# Design review: a minibinder against an HPt domain-containing protein

The starting design was a 65-residue helical minibinder modelled against an HPt domain-containing protein from Pseudomonadota.

Target sequence: MPTTPPPPPINRHWVLEQIGDDEDLLREIAAVFMLDSPDLRQRLADCLSSGDAAALHATAHCAKSAVGNFGSPLAVAAAVALEEAAKTGDTAALPALTTQLCSALLSVEEALQREVLNP

Starting design: PTRAEEYVAQINKLIAQAKRLNRGSPDVTRALADIEEMMKEAGKLSIIALVRIIMQLLQIIRNLQ

Computed backbone of the complex, before any changes:
Amino acid sequence: MPTTPPPPPINRHWVLEQIGDDEDLLREIAAVFMLDSPDLRQRLADCLSSGDAAALHATAHCAKSAVGNFGSPLAVAAAVALEEAAKTGDTAALPALTTQLCSALLSVEEALQREVLNP
Amino acid sequence: PTRAEEYVAQINKLIAQAKRLNRGSPDVTRALADIEEMMKEAGKLSIIALVRIIMQLLQIIRNLQ
């Protein structure tokens, strides 16, 4: 049975290392993500419902870029999985993978609120 | 220096780093050129816009390794 806990949604220490321990910049980067992420989630849902796989691929790519700044391996993996399924036309997988990415985005939002914006 | 001036300086460092890492990727070359064009009017950019540019550059560098 696996005993390894899942990785956390963000890695605060890793982010600080990337930006020279600038706490103000960390808060500003988190705040920008909090502005952008709900729009990304809405766009993912819209692209899925319209059947526009190219738009879904592009939006998943944007989400991958956005979460990559926070040391978010689960969110990055969810974005990569959706990006690949949209690229290869694996239409049957798209609803579950889109839900998975939206849930991962919410987890990053909640972790940033808890650990960065309102610690 | 102001926060905006600090971010502009950091953006310029990150652009130089991304150029050193780039092995001729046309997508990266175009993204960096677009960022450089925006930076010509850096004094007109909001703090939020500068932060978005930093986020984009960090991601570009990460993908270039």

The binder's third helix supplied most of the interface. Its V51, I54 and M55 covered a patch formed by target L25, E28, I29 and V32, while R52 formed a salt bridge with target D36. Further along, binder Q59 rested against target S65, and binder R62 met target W14, G68 and N69. From the first helix, R3 paired with target D22, and Y7 lay against target L25 and E28.

All structures and outcomes here were computed, and none has been tested by experiment.

## Round 1: M55→Y

Introducing M55→Y brought a large decline in predicted binding. The methionine had lain against target I29 and V32, with a backbone hydrogen bond to target N69. Tyrosine reached target A66 and F70 but gave up I29 and that bond, suggesting that the rigid ring fitted the site poorly.

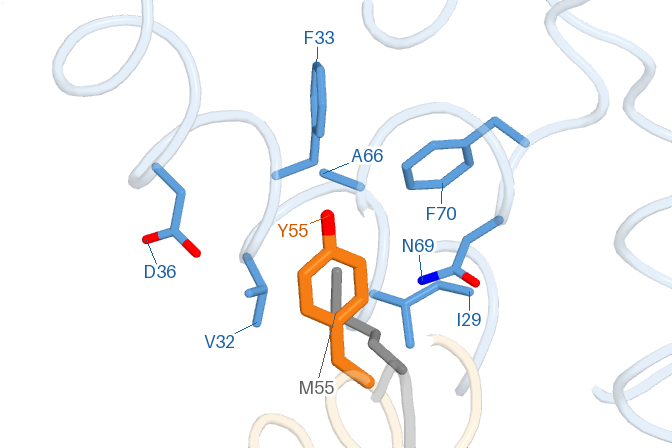
Binder edit M55→Y, with the old side chain in gray, the new one in orange and target residues, including I29, V32, N69 and F70, in blue. Dashes in these pictures mark polar contacts in a single prediction; a bond that most other predictions lack is treated as absent in the text.

## Round 2: M55→A

With M55→A, predicted binding went down sharply. Alanine kept the backbone hydrogen bond to target N69 but was too short to reach target I29 and V32. The bond alone was apparently no substitute for covering those hydrophobic side chains.

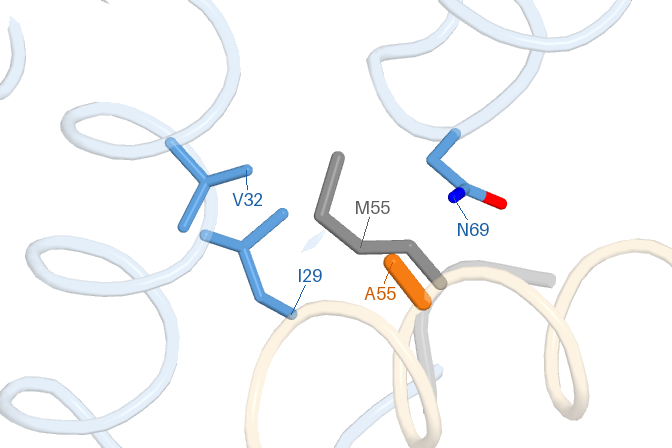
Binder edit M55→A beside target I29, V32 and N69.

## Round 3: R52→V

R52→V was a large loss for predicted binding. Arginine had stretched across target V32 to pair with target D36, which a short, uncharged valine cannot do. The variant could not be placed reliably on the target, so that explanation rests on the parent sequence's contacts alone.

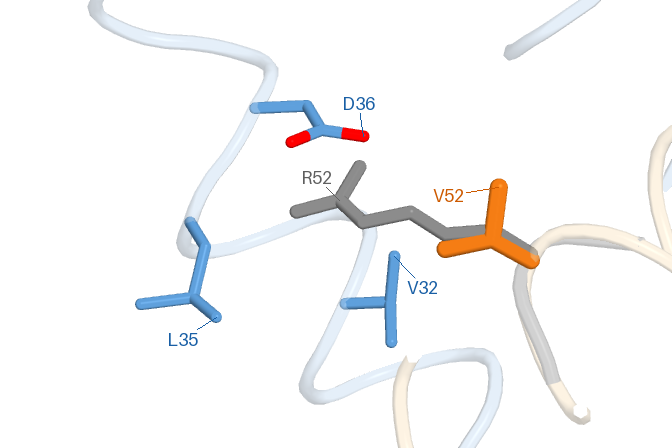
Binder edit R52→V, overlaid on the parent sequence's pose, with target V32, L35 and D36.

## Round 4: M55→W

In modelled binding, M55→W was a long step backward from the parent sequence. Tryptophan retained methionine's contacts and added target F33, A66 and F70, including a hydrogen bond to the A66 backbone. Binder Q59 also gained a hydrogen bond to target S65. These contacts did not explain the loss, though the bulky ring may have strained the fit.

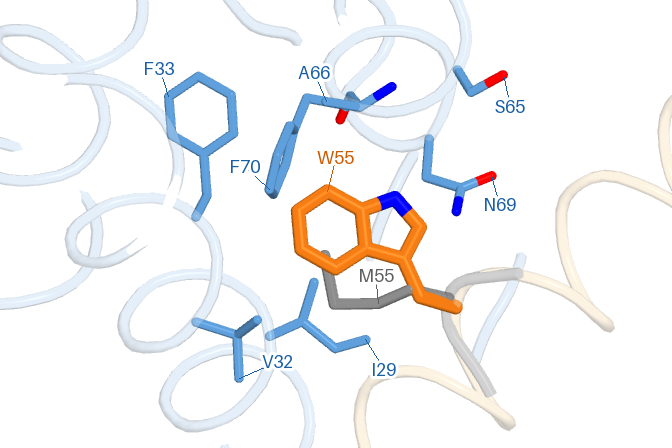
Binder edit M55→W among target I29, V32, F33, A66, N69 and F70.

## Round 5: I54→A

I54→A seemed to hurt predicted binding badly. Isoleucine had sat against target L25, whereas alanine made no lasting contact. A new hydrogen bond from binder Q59 to target S65 apparently could not make up for the lost hydrophobic packing.

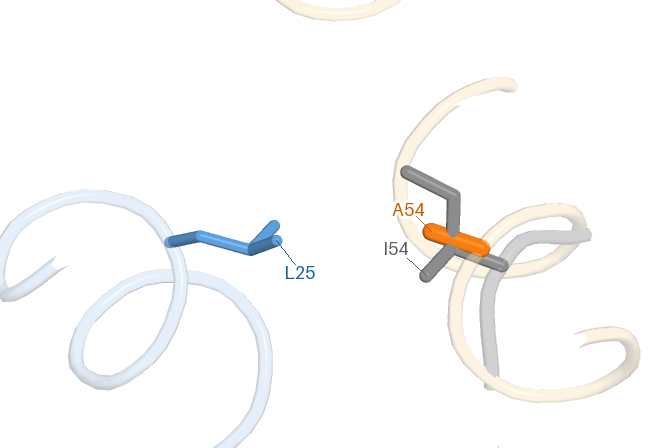
Binder edit I54→A next to target L25.

## Round 6: R52→W

Introducing R52→W produced a steep decline in computed binding. Tryptophan kept neither the salt bridge with target D36 nor the packing against target V32, and found no stable partner of its own. Bulk evidently could not replace a flexible, positively charged side chain.

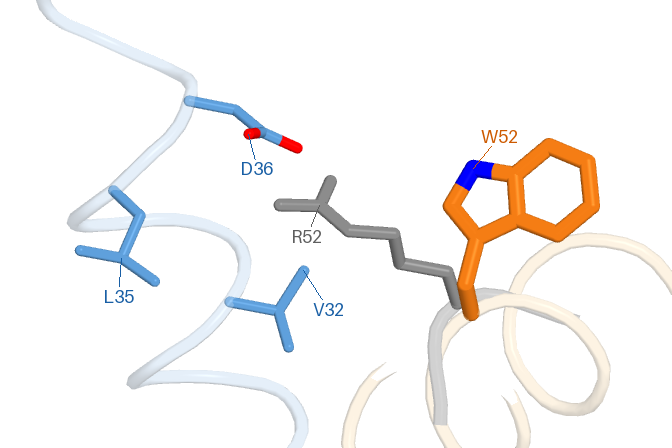
Binder edit R52→W with target V32, L35 and D36.

## Round 7: L14→F

When L14→F was made in the first helix, predicted binding went up, and the edit joined the parent sequence. Leucine had made no consistent target contact, and phenylalanine only grazed target Q18. So light a touch hardly explained the gain, and better packing within the binder is one possibility.

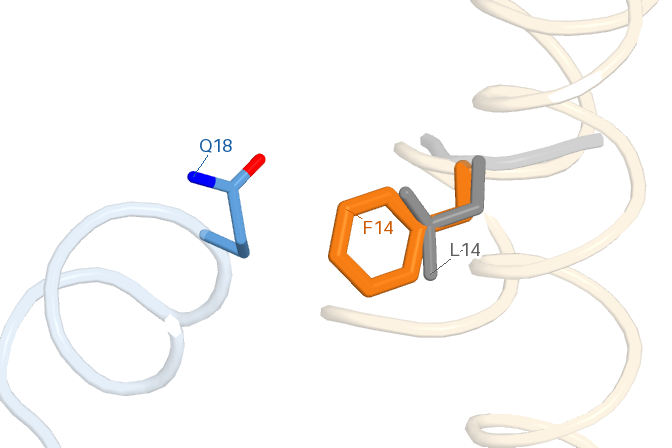
Binder edit L14→F near target Q18.

## Round 8: M55→H

M55→H was a heavy loss for predicted binding. Histidine kept target I29 and added hydrogen bonds to target N69 and the A66 backbone, while binder Q59 gained a backbone hydrogen bond to N69. Contact with target V32 disappeared, however. A polar ring was probably a poor exchange for methionine on this partly hydrophobic surface.

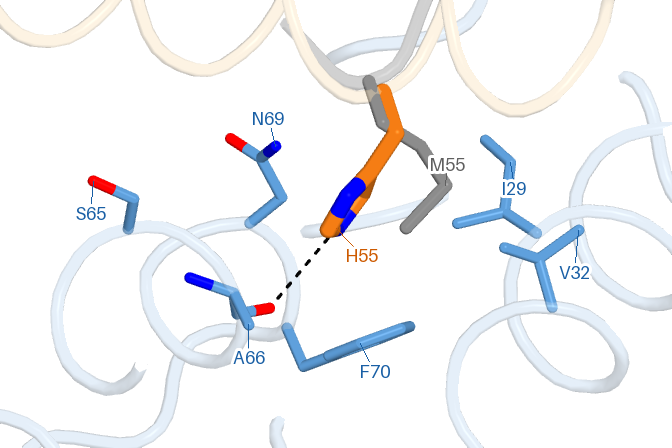
Binder edit M55→H among target I29, V32, A66 and N69.

## Round 9: Q59→D

In predicted binding, Q59→D was an improvement over the parent sequence, and it was carried forward. Glutamine, on the third helix, had simply leaned on target S65, while aspartate held that contact and added a hydrogen bond to it. Either the bond or the shorter side chain could have helped, and this round could not separate them.

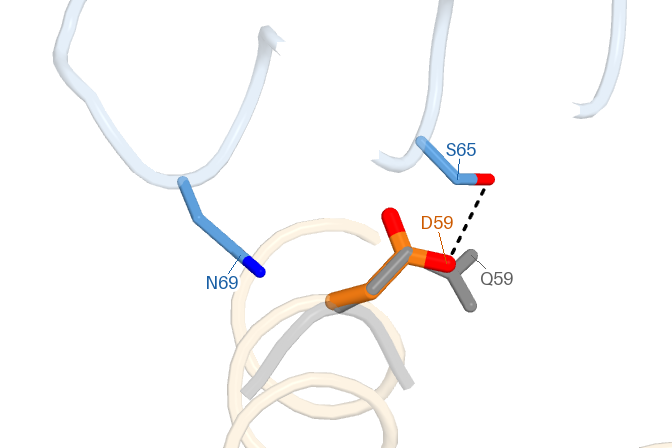
Binder edit Q59→D beside target S65 and N69.

## Round 10: I48→E

I48→E seemed to help modelled binding and was kept. Isoleucine had brushed target V32 from the third helix, and glutamate brushed both V32 and L35, while binder Y7 lost its hydrogen bond to target E28. The contacts offered no clear cause, but a polar side chain may suit this position at the rim of the interface.

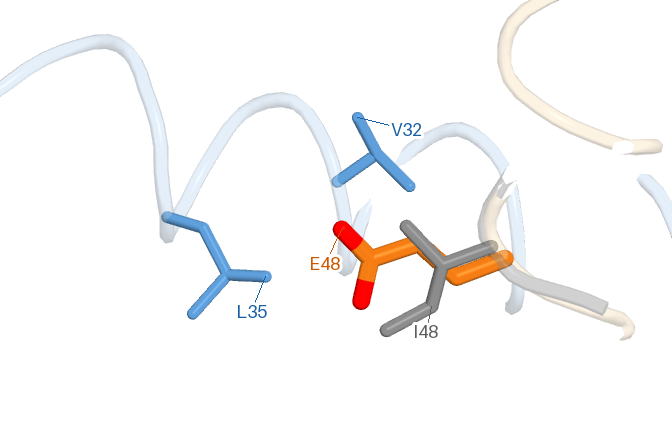
Binder edit I48→E near target V32 and L35.

## Round 11: E48→Q

Introducing E48→Q gave no real shift in predicted binding, so glutamate stayed. Glutamine made the same glancing contacts with target V32 and L35. The advantage over isoleucine therefore probably owed more to polarity or shape than to negative charge.

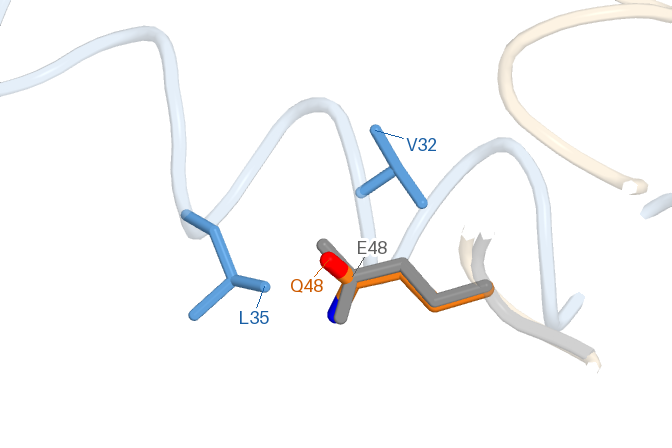
Binder edit E48→Q near target V32 and L35.

## Round 12: R3→H

With R3→H, computed binding stayed about level, and the parent sequence kept arginine. Histidine preserved the packing that arginine by then made against target D24, but lost the salt bridge with target D22. That bridge appeared to contribute little, as is common for ion pairs exposed to water.

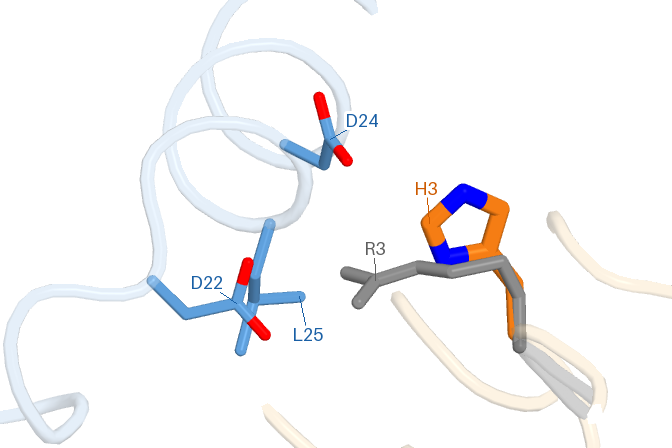
Binder edit R3→H with target D22, D24 and L25.

## Round 13: M55→W

M55→W, repeated on the updated parent sequence, was again a large loss for predicted binding. The ring met target I29, A66, N69 and F70 and hydrogen-bonded to the target S65 backbone. Methionine's contact with target V32 and its backbone bond to N69 were gone, and binder R62 no longer lay against N69. The ring seemed hard to accommodate in either background.

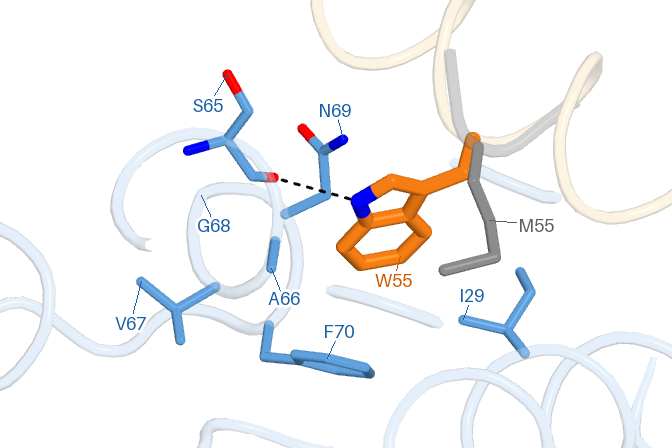
Binder edit M55→W among target I29, S65, A66, N69 and F70.

## Round 14: R52→M

In predicted binding, R52→M was a step backward from the parent sequence. Methionine only skimmed target V32 and could not pair with target D36. The setback was milder than those with valine or tryptophan, though the parent sequence had since changed. All three replacements lacked positive charge, which pointed to the salt bridge as important.

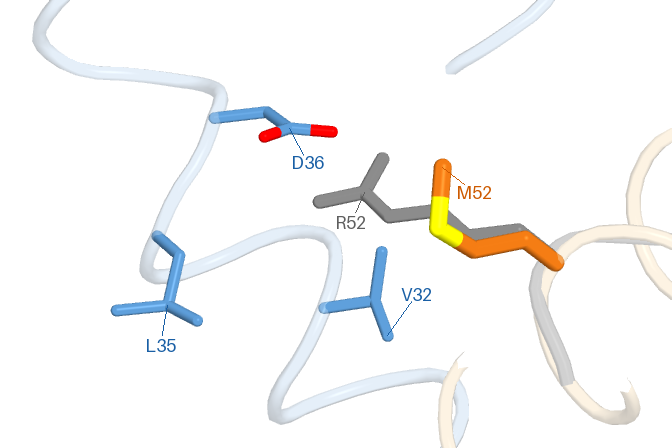
Binder edit R52→M with target V32, L35 and D36.

## Round 15: D59→A

D59→A seemed not to matter for predicted binding, and aspartate remained. Alanine lost the hydrogen bond to target S65 and touched S65 and N69 only lightly. Binder R62 traded its packing against target N69 for a hydrogen bond to the S65 backbone. That may have compensated, or small size may have been aspartate's main advantage all along.

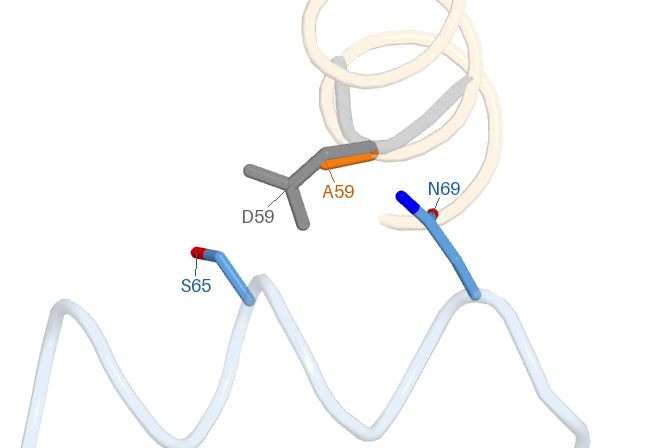
Binder edit D59→A beside target S65 and N69.

## Round 16: D59→F

Introducing D59→F led to a decline in modelled binding. Phenylalanine lay against target K64 and S65 without aspartate's hydrogen bond. Elsewhere, binder R62 gained contact with target W14, and binder R3 lost target D24. Since alanine had managed without the bond, a large ring on this polar surface was the likelier problem.

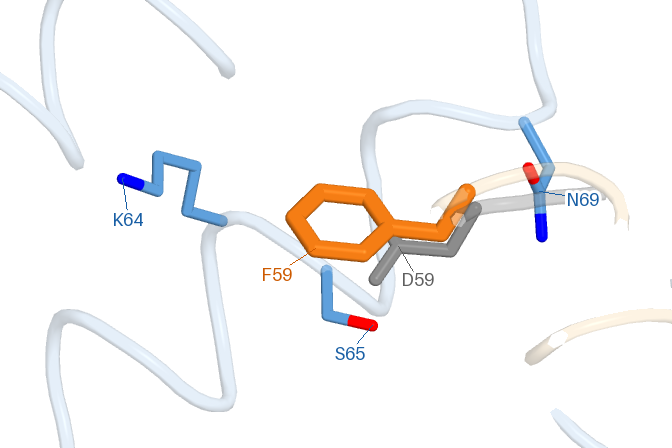
Binder edit D59→F beside target K64, S65 and N69.

## The final design and what the target wants

The best design was the parent sequence established in round 10, carrying L14→F, Q59→D and I48→E. Its predicted binding was far better than the starting design's, and its interface was modelled with confidence.

Final design: PTRAEEYVAQINKFIAQAKRLNRGSPDVTRALADIEEMMKEAGKLSIEALVRIIMQLLDIIRNLQ

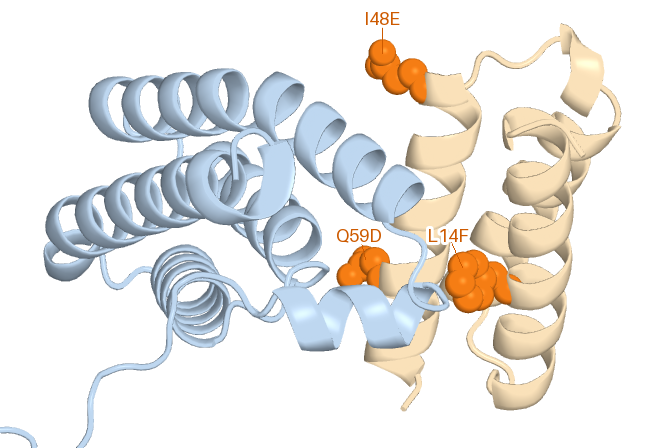
The whole final complex, with the target in pale blue, the binder in pale orange and the side chains that differ from the start as orange spheres.

The predictions favored an interface carried by the binder's third helix: a flexible methionine at 55 over target I29 and V32, a substantial hydrophobic side chain such as isoleucine at 54 against target L25, and arginine at 52 to reach target D36. Around that core, they favored aspartate or alanine at binder position 59, glutamate or glutamine at 48, and phenylalanine at 14, while position 3 tolerated histidine in place of arginine.

They argued against rings at binder position 55, even those that added contacts, and against trimming 54 or 55 to alanine, removing the charge at 52, or placing a bulky aromatic at 59.